Designing a minibinder against a DUF1579 protein

The starting design is a 94-residue minibinder that lays its first strand along the strands of its target, a DUF1579 domain-containing protein from a Gemmatimonadota bacterium, and rests two helices against them.

Target: MAKSTFRPGPPPKSWTRTYEASGENVKYTDSLVDADGKAEVSEWTGSYDGKDHPFAGSPDYDAQAVKASNPFRATFTLKKAGKVVGTGTRVLSRDGKVMTIRLKLTNAKGQTFNNIRVFEKR

Starting design: SVEVETVVVYSNIPKAKDGKTKTARTVGGYLFINVNAGDVEVYVMIDKGANLEVVYKALKAVYEESKDDEDEKDFAEALKAILEKLKELIEAQQ

The predicted pose of the binder on its target:
Amino acid sequence: MAKSTFRPGPPPKSWTRTYEASGENVKYTDSLVDADGKAEVSEWTGSYDGKDHPFAGSPDYDAQAVKASNPFRATFTLKKAGKVVGTGTRVLSRDGKVMTIRLKLTNAKGQTFNNIRVFEKR
Amino acid sequence: SVEVETVVVYSNIPKAKDGKTKTARTVGGYLFINVNAGDVEVYVMIDKGANLEVVYKALKAVYEESKDDEDEKDFAEALKAILEKLKELIEAQQ
């Protein structure tokens, strides 16, 4: 499926992530325009407590757990129907302007996919 | 709220085992880099607004974390090639 970020195919035309934070609660929305120009939106609302919180709008996962080890580094686990489908890290630069996400996914055949996303704060 | 521009690196399990292509091209104001290394194919799309030095540093950190992992050696090799291409592009801008 061309709209999945974890499969071979042409890269998306754009990908923007917007964060909203209030106290311990974090919400982010990924707005993606795929290579065919189709818009896809997904969102996550949760906290960095290491517990599963719902992920909406993704064909590849339905829950994410995030645990921060410090203000600049967090690890995360993605699940679909209770099964781990990916793990990764989120790292912020010290000035907070750059976020690097590495995601490692393993499919049912045991094949591993690596995805790296670098976001710059506007 | 915080809004973040995207630079995206994709990595897939390669479909073509004889593909040894290191290409970079501009399409619609985006820079695309495609690298095949061993059993790994990596695509990079870099937004026309991205700071290439920032991209380089971010990907370098990922490379440093992956290079000593035997299960990730092909990914690390592809990423090293991407870093070399980025360095060339950065130097050409100066």

The binder's first strand makes backbone hydrogen bonds to target Arg17 and to the stretch from Asn114 to Arg122. Its helices cover target Ile116 and Val118, while binder Glu65 and Glu72 form salt bridges. All structures here are modelled, and every effect on binding comes from calculation rather than measurement. Substitutions always refer to the binder.

What do p.Ser1Arg, p.Val2Arg and p.Glu72Gln do together? They are predicted to be harmless, with no gain, so the start remains the working design. At the binder's tip, Arg1 gains a salt bridge to target Glu20; binder Arg2 bonds to the backbone of target Tyr19 but brings positive charge near target Lys121. Binder loop residue 72 trades salt bridges with target Arg102 and Lys104 for a hydrogen bond to Arg102. Gains and losses may cancel.

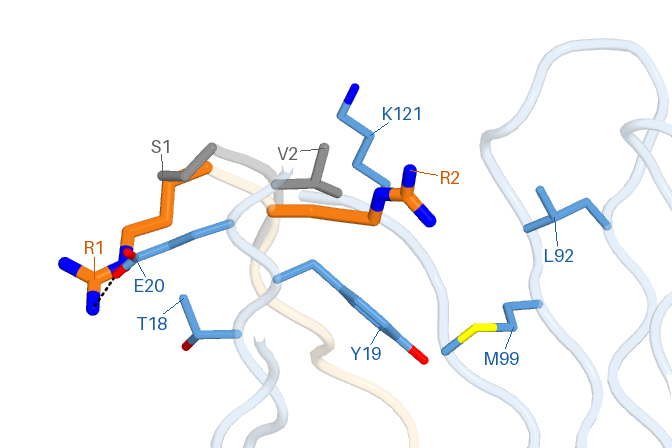
Substitutions p.Val2Arg and p.Ser1Arg near target Glu20 and Lys121, with old side chains gray, new ones orange and target residues blue. These views use one predicted model apiece and draw its polar contacts as dashes; the text goes by what most predictions agree on, which may be fewer bonds.

How does p.Ala58Asn fare? It is predicted to be harmful and is dropped. Ala58, in the binder's first helix, fits against target Thr100 and Val118. The variant cannot be placed reliably, so a poor fit for the larger, polar asparagine is only an inference.

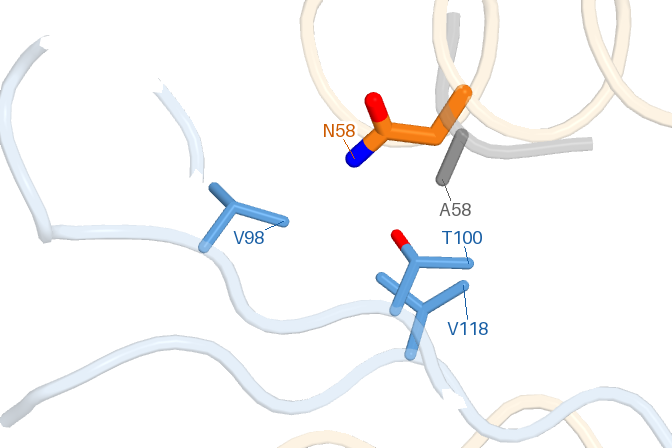
Substitution p.Ala58Asn beside target Val98, Thr100 and Val118.

What follows from p.Val4Phe? This is predicted to be very helpful, and it enters the working design. On the binder's first strand, valine touches target Phe119 and Glu120. Phenylalanine also reaches target Tyr19, Leu92, Met99 and Lys121, probably filling a largely hydrophobic patch that valine is too short to cover. The binder shifts as well, and its Val8 gains a backbone bond to target Val118.

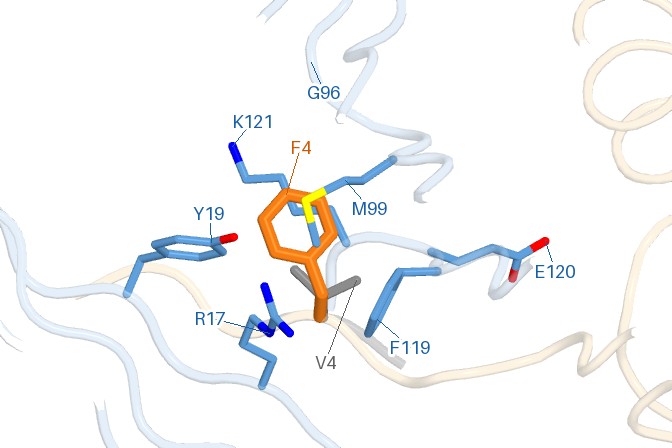
Substitution p.Val4Phe among target Tyr19, Met99 and Phe119.

What about p.Val7Ile, p.Pro14Asp and p.Phe75Tyr? The set is predicted to be harmful and is not kept. Binder residue 7 loses contact with target Phe119, and binder Asp14 only grazes the target. In the binder's second helix, Tyr75 still meets target Arg102 and Asn114 but leaves Ile116. Lost hydrophobic packing is a plausible cause, though no substitution can be singled out.

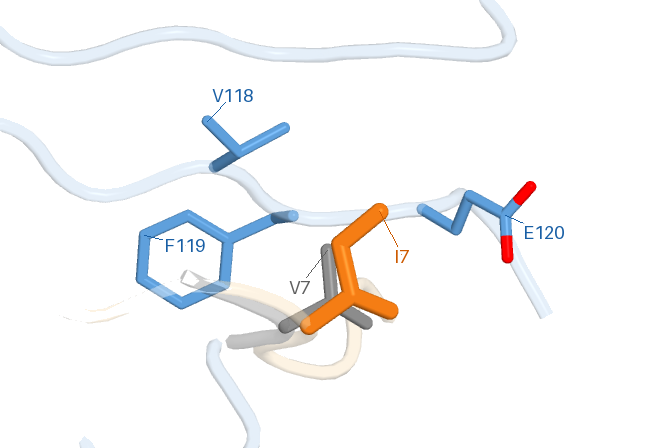
Substitution p.Val7Ile with target Val118, Phe119 and Glu120.

How do p.Val2Asp, p.Tyr30Trp and p.Lys48Leu affect binding? Together they are predicted to be helpful, and all are carried forward. Binder Asp2 retains valine's contacts and adds a salt bridge to target Lys121. Binder Trp30 stays against target Pro11 but loses tyrosine's bond to the Pro12 backbone, while binder residue 48 has no lasting contact in either form. Charge pairing may explain the gain, but it is not tested alone.

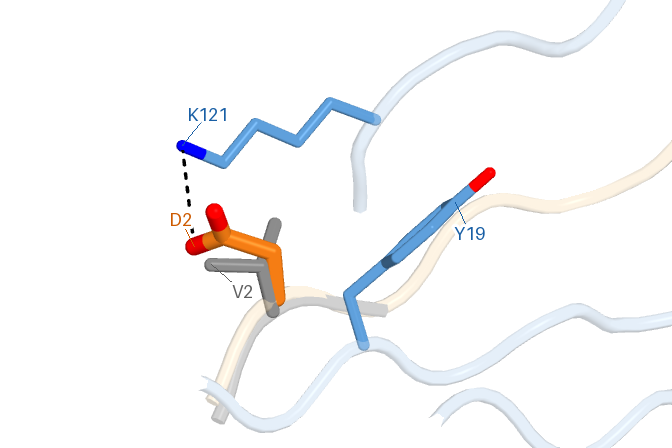
Substitution p.Val2Asp next to target Tyr19 and Lys121.

What happens with p.Phe4Tyr, p.Asn12Asp and p.Val54Thr? Predicted to be helpful, this variant becomes the working design. Binder Tyr4 preserves the ring's packing and adds a hydrogen bond to the backbone of target Gly96. Binder Asp12 meets target Phe113 and Asn114 as asparagine does, and binder Thr54, like valine, touches target Val98. The new bond is the visible difference, but that does not establish it as the cause.

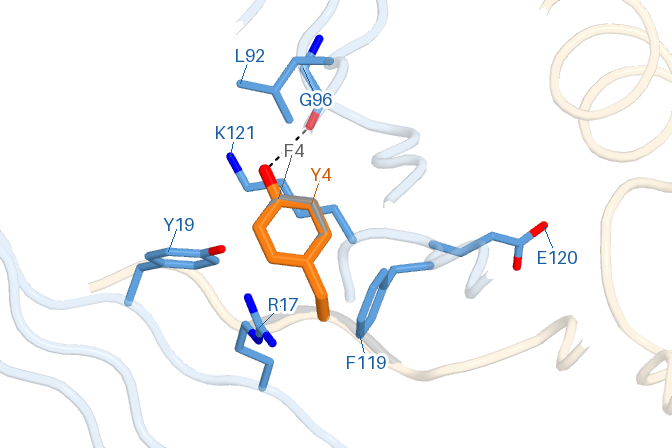
Substitution p.Phe4Tyr with target Tyr19, Leu92, Gly96 and Phe119.

Where do p.Ser1Met, p.Thr6Trp and p.Phe75Asn lead? The combination is predicted to be very harmful and is discarded. Binder Met1 gains packing against target Thr18 and Glu20. Binder Trp6 reaches target Pro12 and Phe119 but gives up threonine's side-chain hydrogen bonds to Trp15 and Arg117. Binder Asn75 keeps only target Arg102, losing Asn114 and Ile116. The added contacts apparently cannot offset these losses.

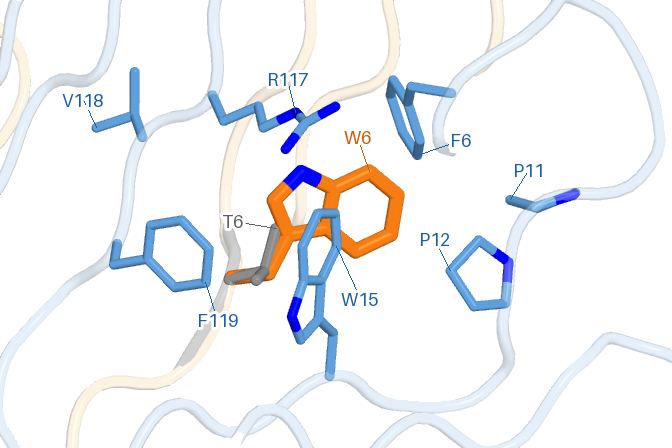
Substitution p.Thr6Trp near target Pro12, Trp15, Arg117 and Phe119.

What is the effect of p.Tyr4Ala, p.Glu5Asp and p.Phe32Asp? They are predicted to be severely harmful, so the working design stands. The binder adopts a different pose. Its Ala4 leaves the patch around target Phe119, its Asp5 loses bonds to target Trp15 and Glu120, and its Asp32 loses target Phe6. Removing the aromatic rings may remove what holds the binder in place.

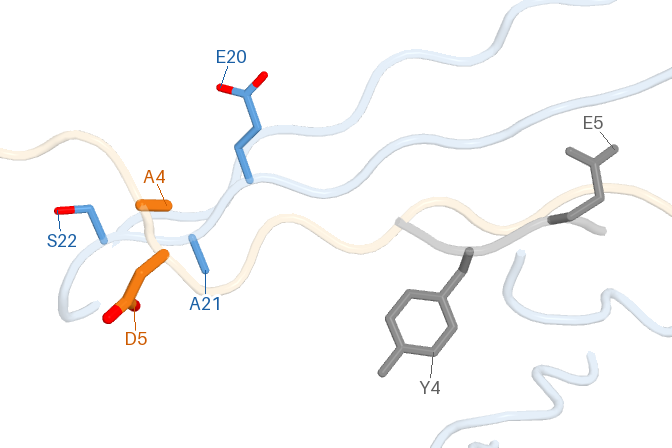
Substitutions p.Tyr4Ala and p.Glu5Asp near target Glu20, Ala21 and Ser22, with the old binder overlaid on the variant's pose.

How does a variant with p.Phe32Met, p.Asn51Tyr and p.Glu65Trp compare? These changes are predicted to be harmful and are left behind. Binder residue 32 moves from target Phe6 to Pro11, while binder residue 51 keeps its backbone bond to target Glu120. Binder Trp65 touches target Val91 but cannot make glutamate's salt bridge to target Arg73. Either that loss or the missing aromatic contact could be responsible.

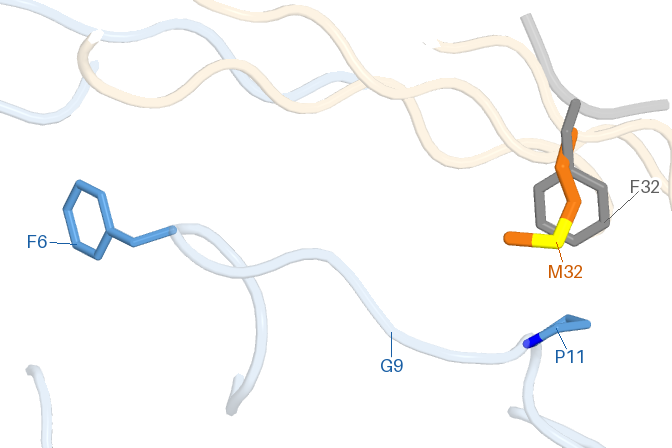
Substitution p.Phe32Met beside target Phe6, Gly9 and Pro11.

What does p.Tyr10Thr do? On its own it is predicted to be harmful, so tyrosine stays. Binder Tyr10 lies across target Asn114, Asn115 and Ile116. Threonine adds hydrogen bonding but rests only against Ile116, and binder Pro14 loses target Phe113. Broad coverage seems to matter more here than the extra bonds.

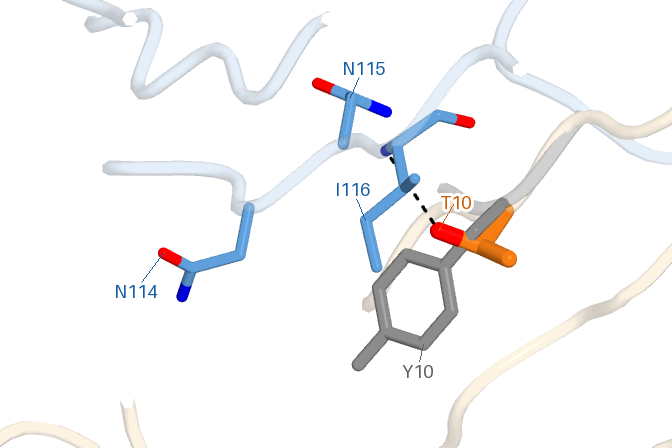
Substitution p.Tyr10Thr along target Asn114, Asn115 and Ile116.

What comes of p.Glu72Asn, p.Phe75Tyr and p.Leu79Arg? The trio is predicted to be harmful and is not adopted. Binder Asn72 bonds to target Asn114 in place of the salt bridges to Arg102 and Lys104. Binder Tyr75 and Arg79 scarcely reach the target, and binder positions 59, 75 and 79 all lose target Ile116. More polar side chains probably suit this hydrophobic spot poorly.

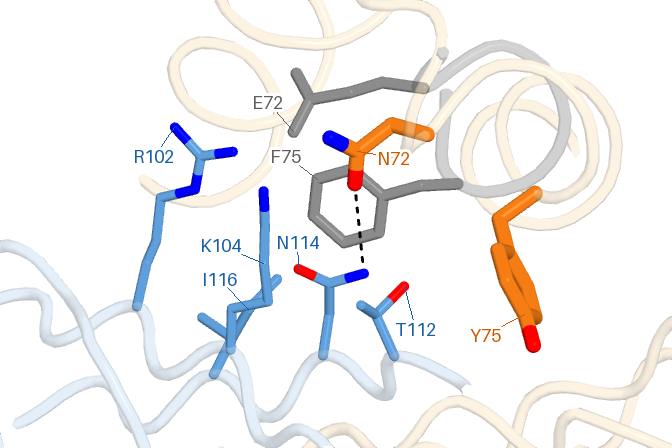
Substitutions p.Phe75Tyr and p.Glu72Asn with target Arg102, Lys104, Asn114 and Ile116.

What does the reversal p.Tyr4Phe show? It is predicted to be harmless, changing little, and the working design keeps tyrosine. The bond to target Gly96 disappears while the ring's packing remains. The hydroxyl therefore seems dispensable, and the earlier gain more likely involves p.Asn12Asp or p.Val54Thr, although their contacts do not explain it.

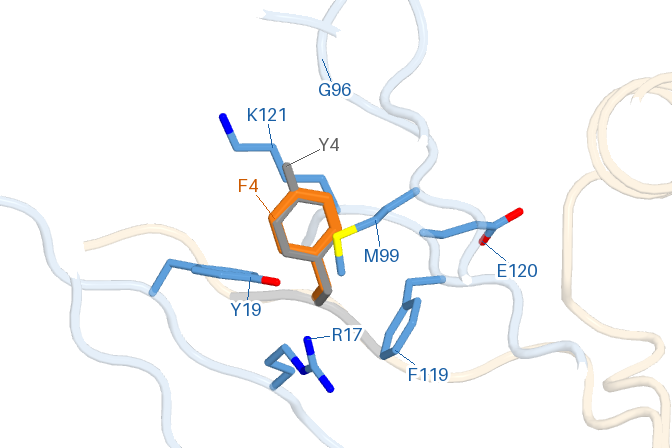
Substitution p.Tyr4Phe among target Tyr19, Gly96, Met99 and Phe119.

How about p.Glu3Ala, p.Val8Ser and p.Val9Arg? They are predicted to be harmless but offer no advantage, and none is kept. Binder Ala3 loses a salt bridge to target Arg122 yet retains the backbone bond, and binder Ser8 still pairs with target Val118. Binder Arg9 stays on target Trp15, exchanging Phe6 for Asn115. Intact backbone pairing may explain the tolerance.

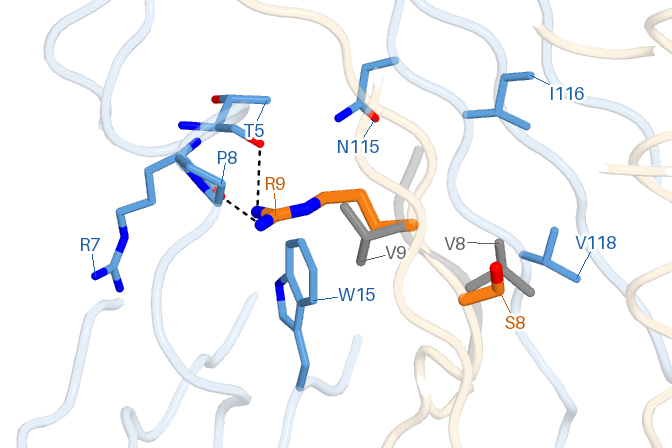
Substitutions p.Val9Arg and p.Val8Ser near target Trp15, Asn115 and Val118.

What results from p.Ser1Gln, p.Tyr4Arg and p.Glu72Lys? This set is predicted to be very harmful and is rejected. The binder shifts, and none of the new residues holds a stable contact. Binder Arg4 replaces a ring with a charge at a largely hydrophobic patch, and binder Lys72 may be repelled by target Arg102 and Lys104. Binder Asp2 also loses its salt bridge to target Lys121.

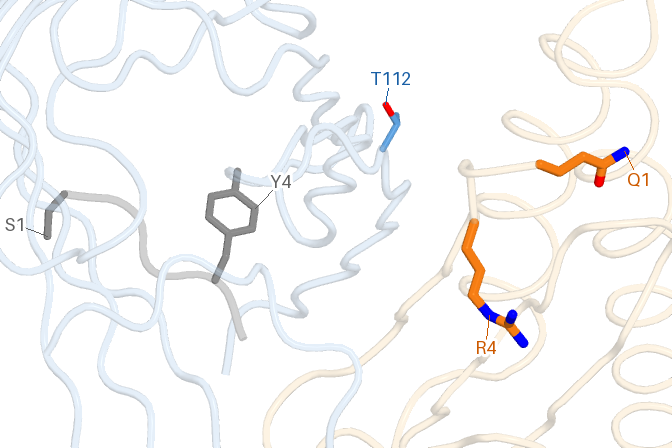
Substitutions p.Tyr4Arg and p.Ser1Gln with target Thr112, the old binder overlaid on the variant's pose.

How does p.Arg25Thr turn out? It is predicted to be harmless, essentially neutral, and the working design is unchanged. Arg25, on the binder's second strand, only brushes target Gly9, and threonine makes no lasting contact, so there is probably little to lose.

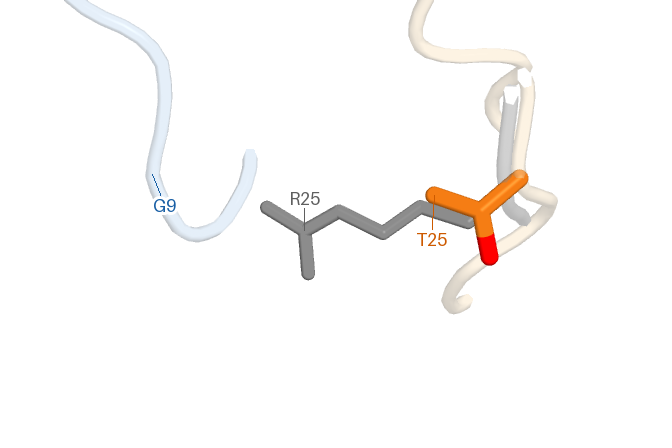
Substitution p.Arg25Thr near target Gly9.

What do p.Pro14Ile, p.Val44Leu and p.Phe75Ala bring? They are predicted to be strongly harmful and are set aside. Binder Ile14 only skims target Phe113, where proline sits snugly, and binder residue 44 has no stable contact either way. Binder Ala75 loses target Arg102, Asn114 and Ile116, and binder Leu59 and Leu79 leave Ile116 too. The ring may organize this cluster, though its removal is not isolated.

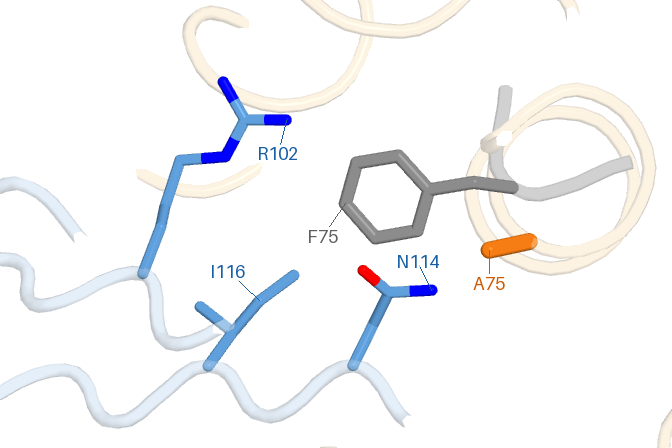
Substitution p.Phe75Ala with target Arg102, Asn114 and Ile116.

The best design carries p.Val2Asp, p.Val4Tyr, p.Asn12Asp, p.Tyr30Trp, p.Lys48Leu and p.Val54Thr. It is predicted to bind far better than the start, with a confidently modelled interface.

Its sequence: SDEYETVVVYSDIPKAKDGKTKTARTVGGWLFINVNAGDVEVYVMIDLGANLETVYKALKAVYEESKDDEDEKDFAEALKAILEKLKELIEAQQ

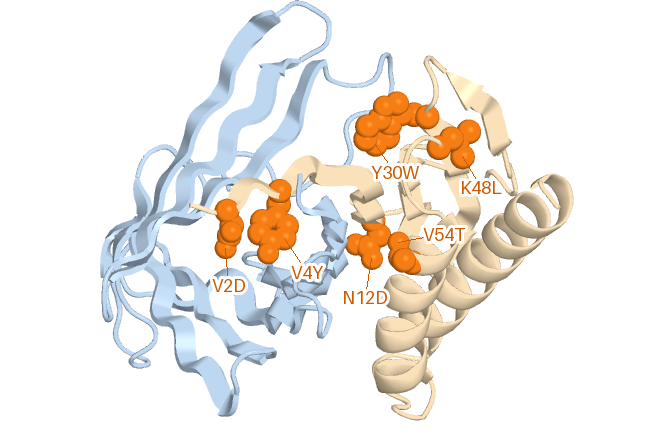
The final complex, with the target pale blue, the binder pale orange and side chains that differ from the start as orange spheres.

Against this target, the predictions favor a first strand paired through its backbone and anchored by an aromatic ring at binder position 4, where phenylalanine and tyrosine do about equally well against target Tyr19, Leu92, Met99 and Phe119. They prefer tyrosine to threonine at binder position 10 and alanine to asparagine at 58. Evidence from combined substitutions also supports hydrophobic binder Phe75, Leu59 and Leu79 around target Ile116 and, more tentatively, acidic binder residues 2, 65 and 72 facing target lysines and arginines. Binder positions 3, 8, 9 and 25 tolerate the changes tried. The predictions argue against small or charged residues at binder position 4, against replacing its Phe75, and against trading broad packing for extra hydrogen bonds.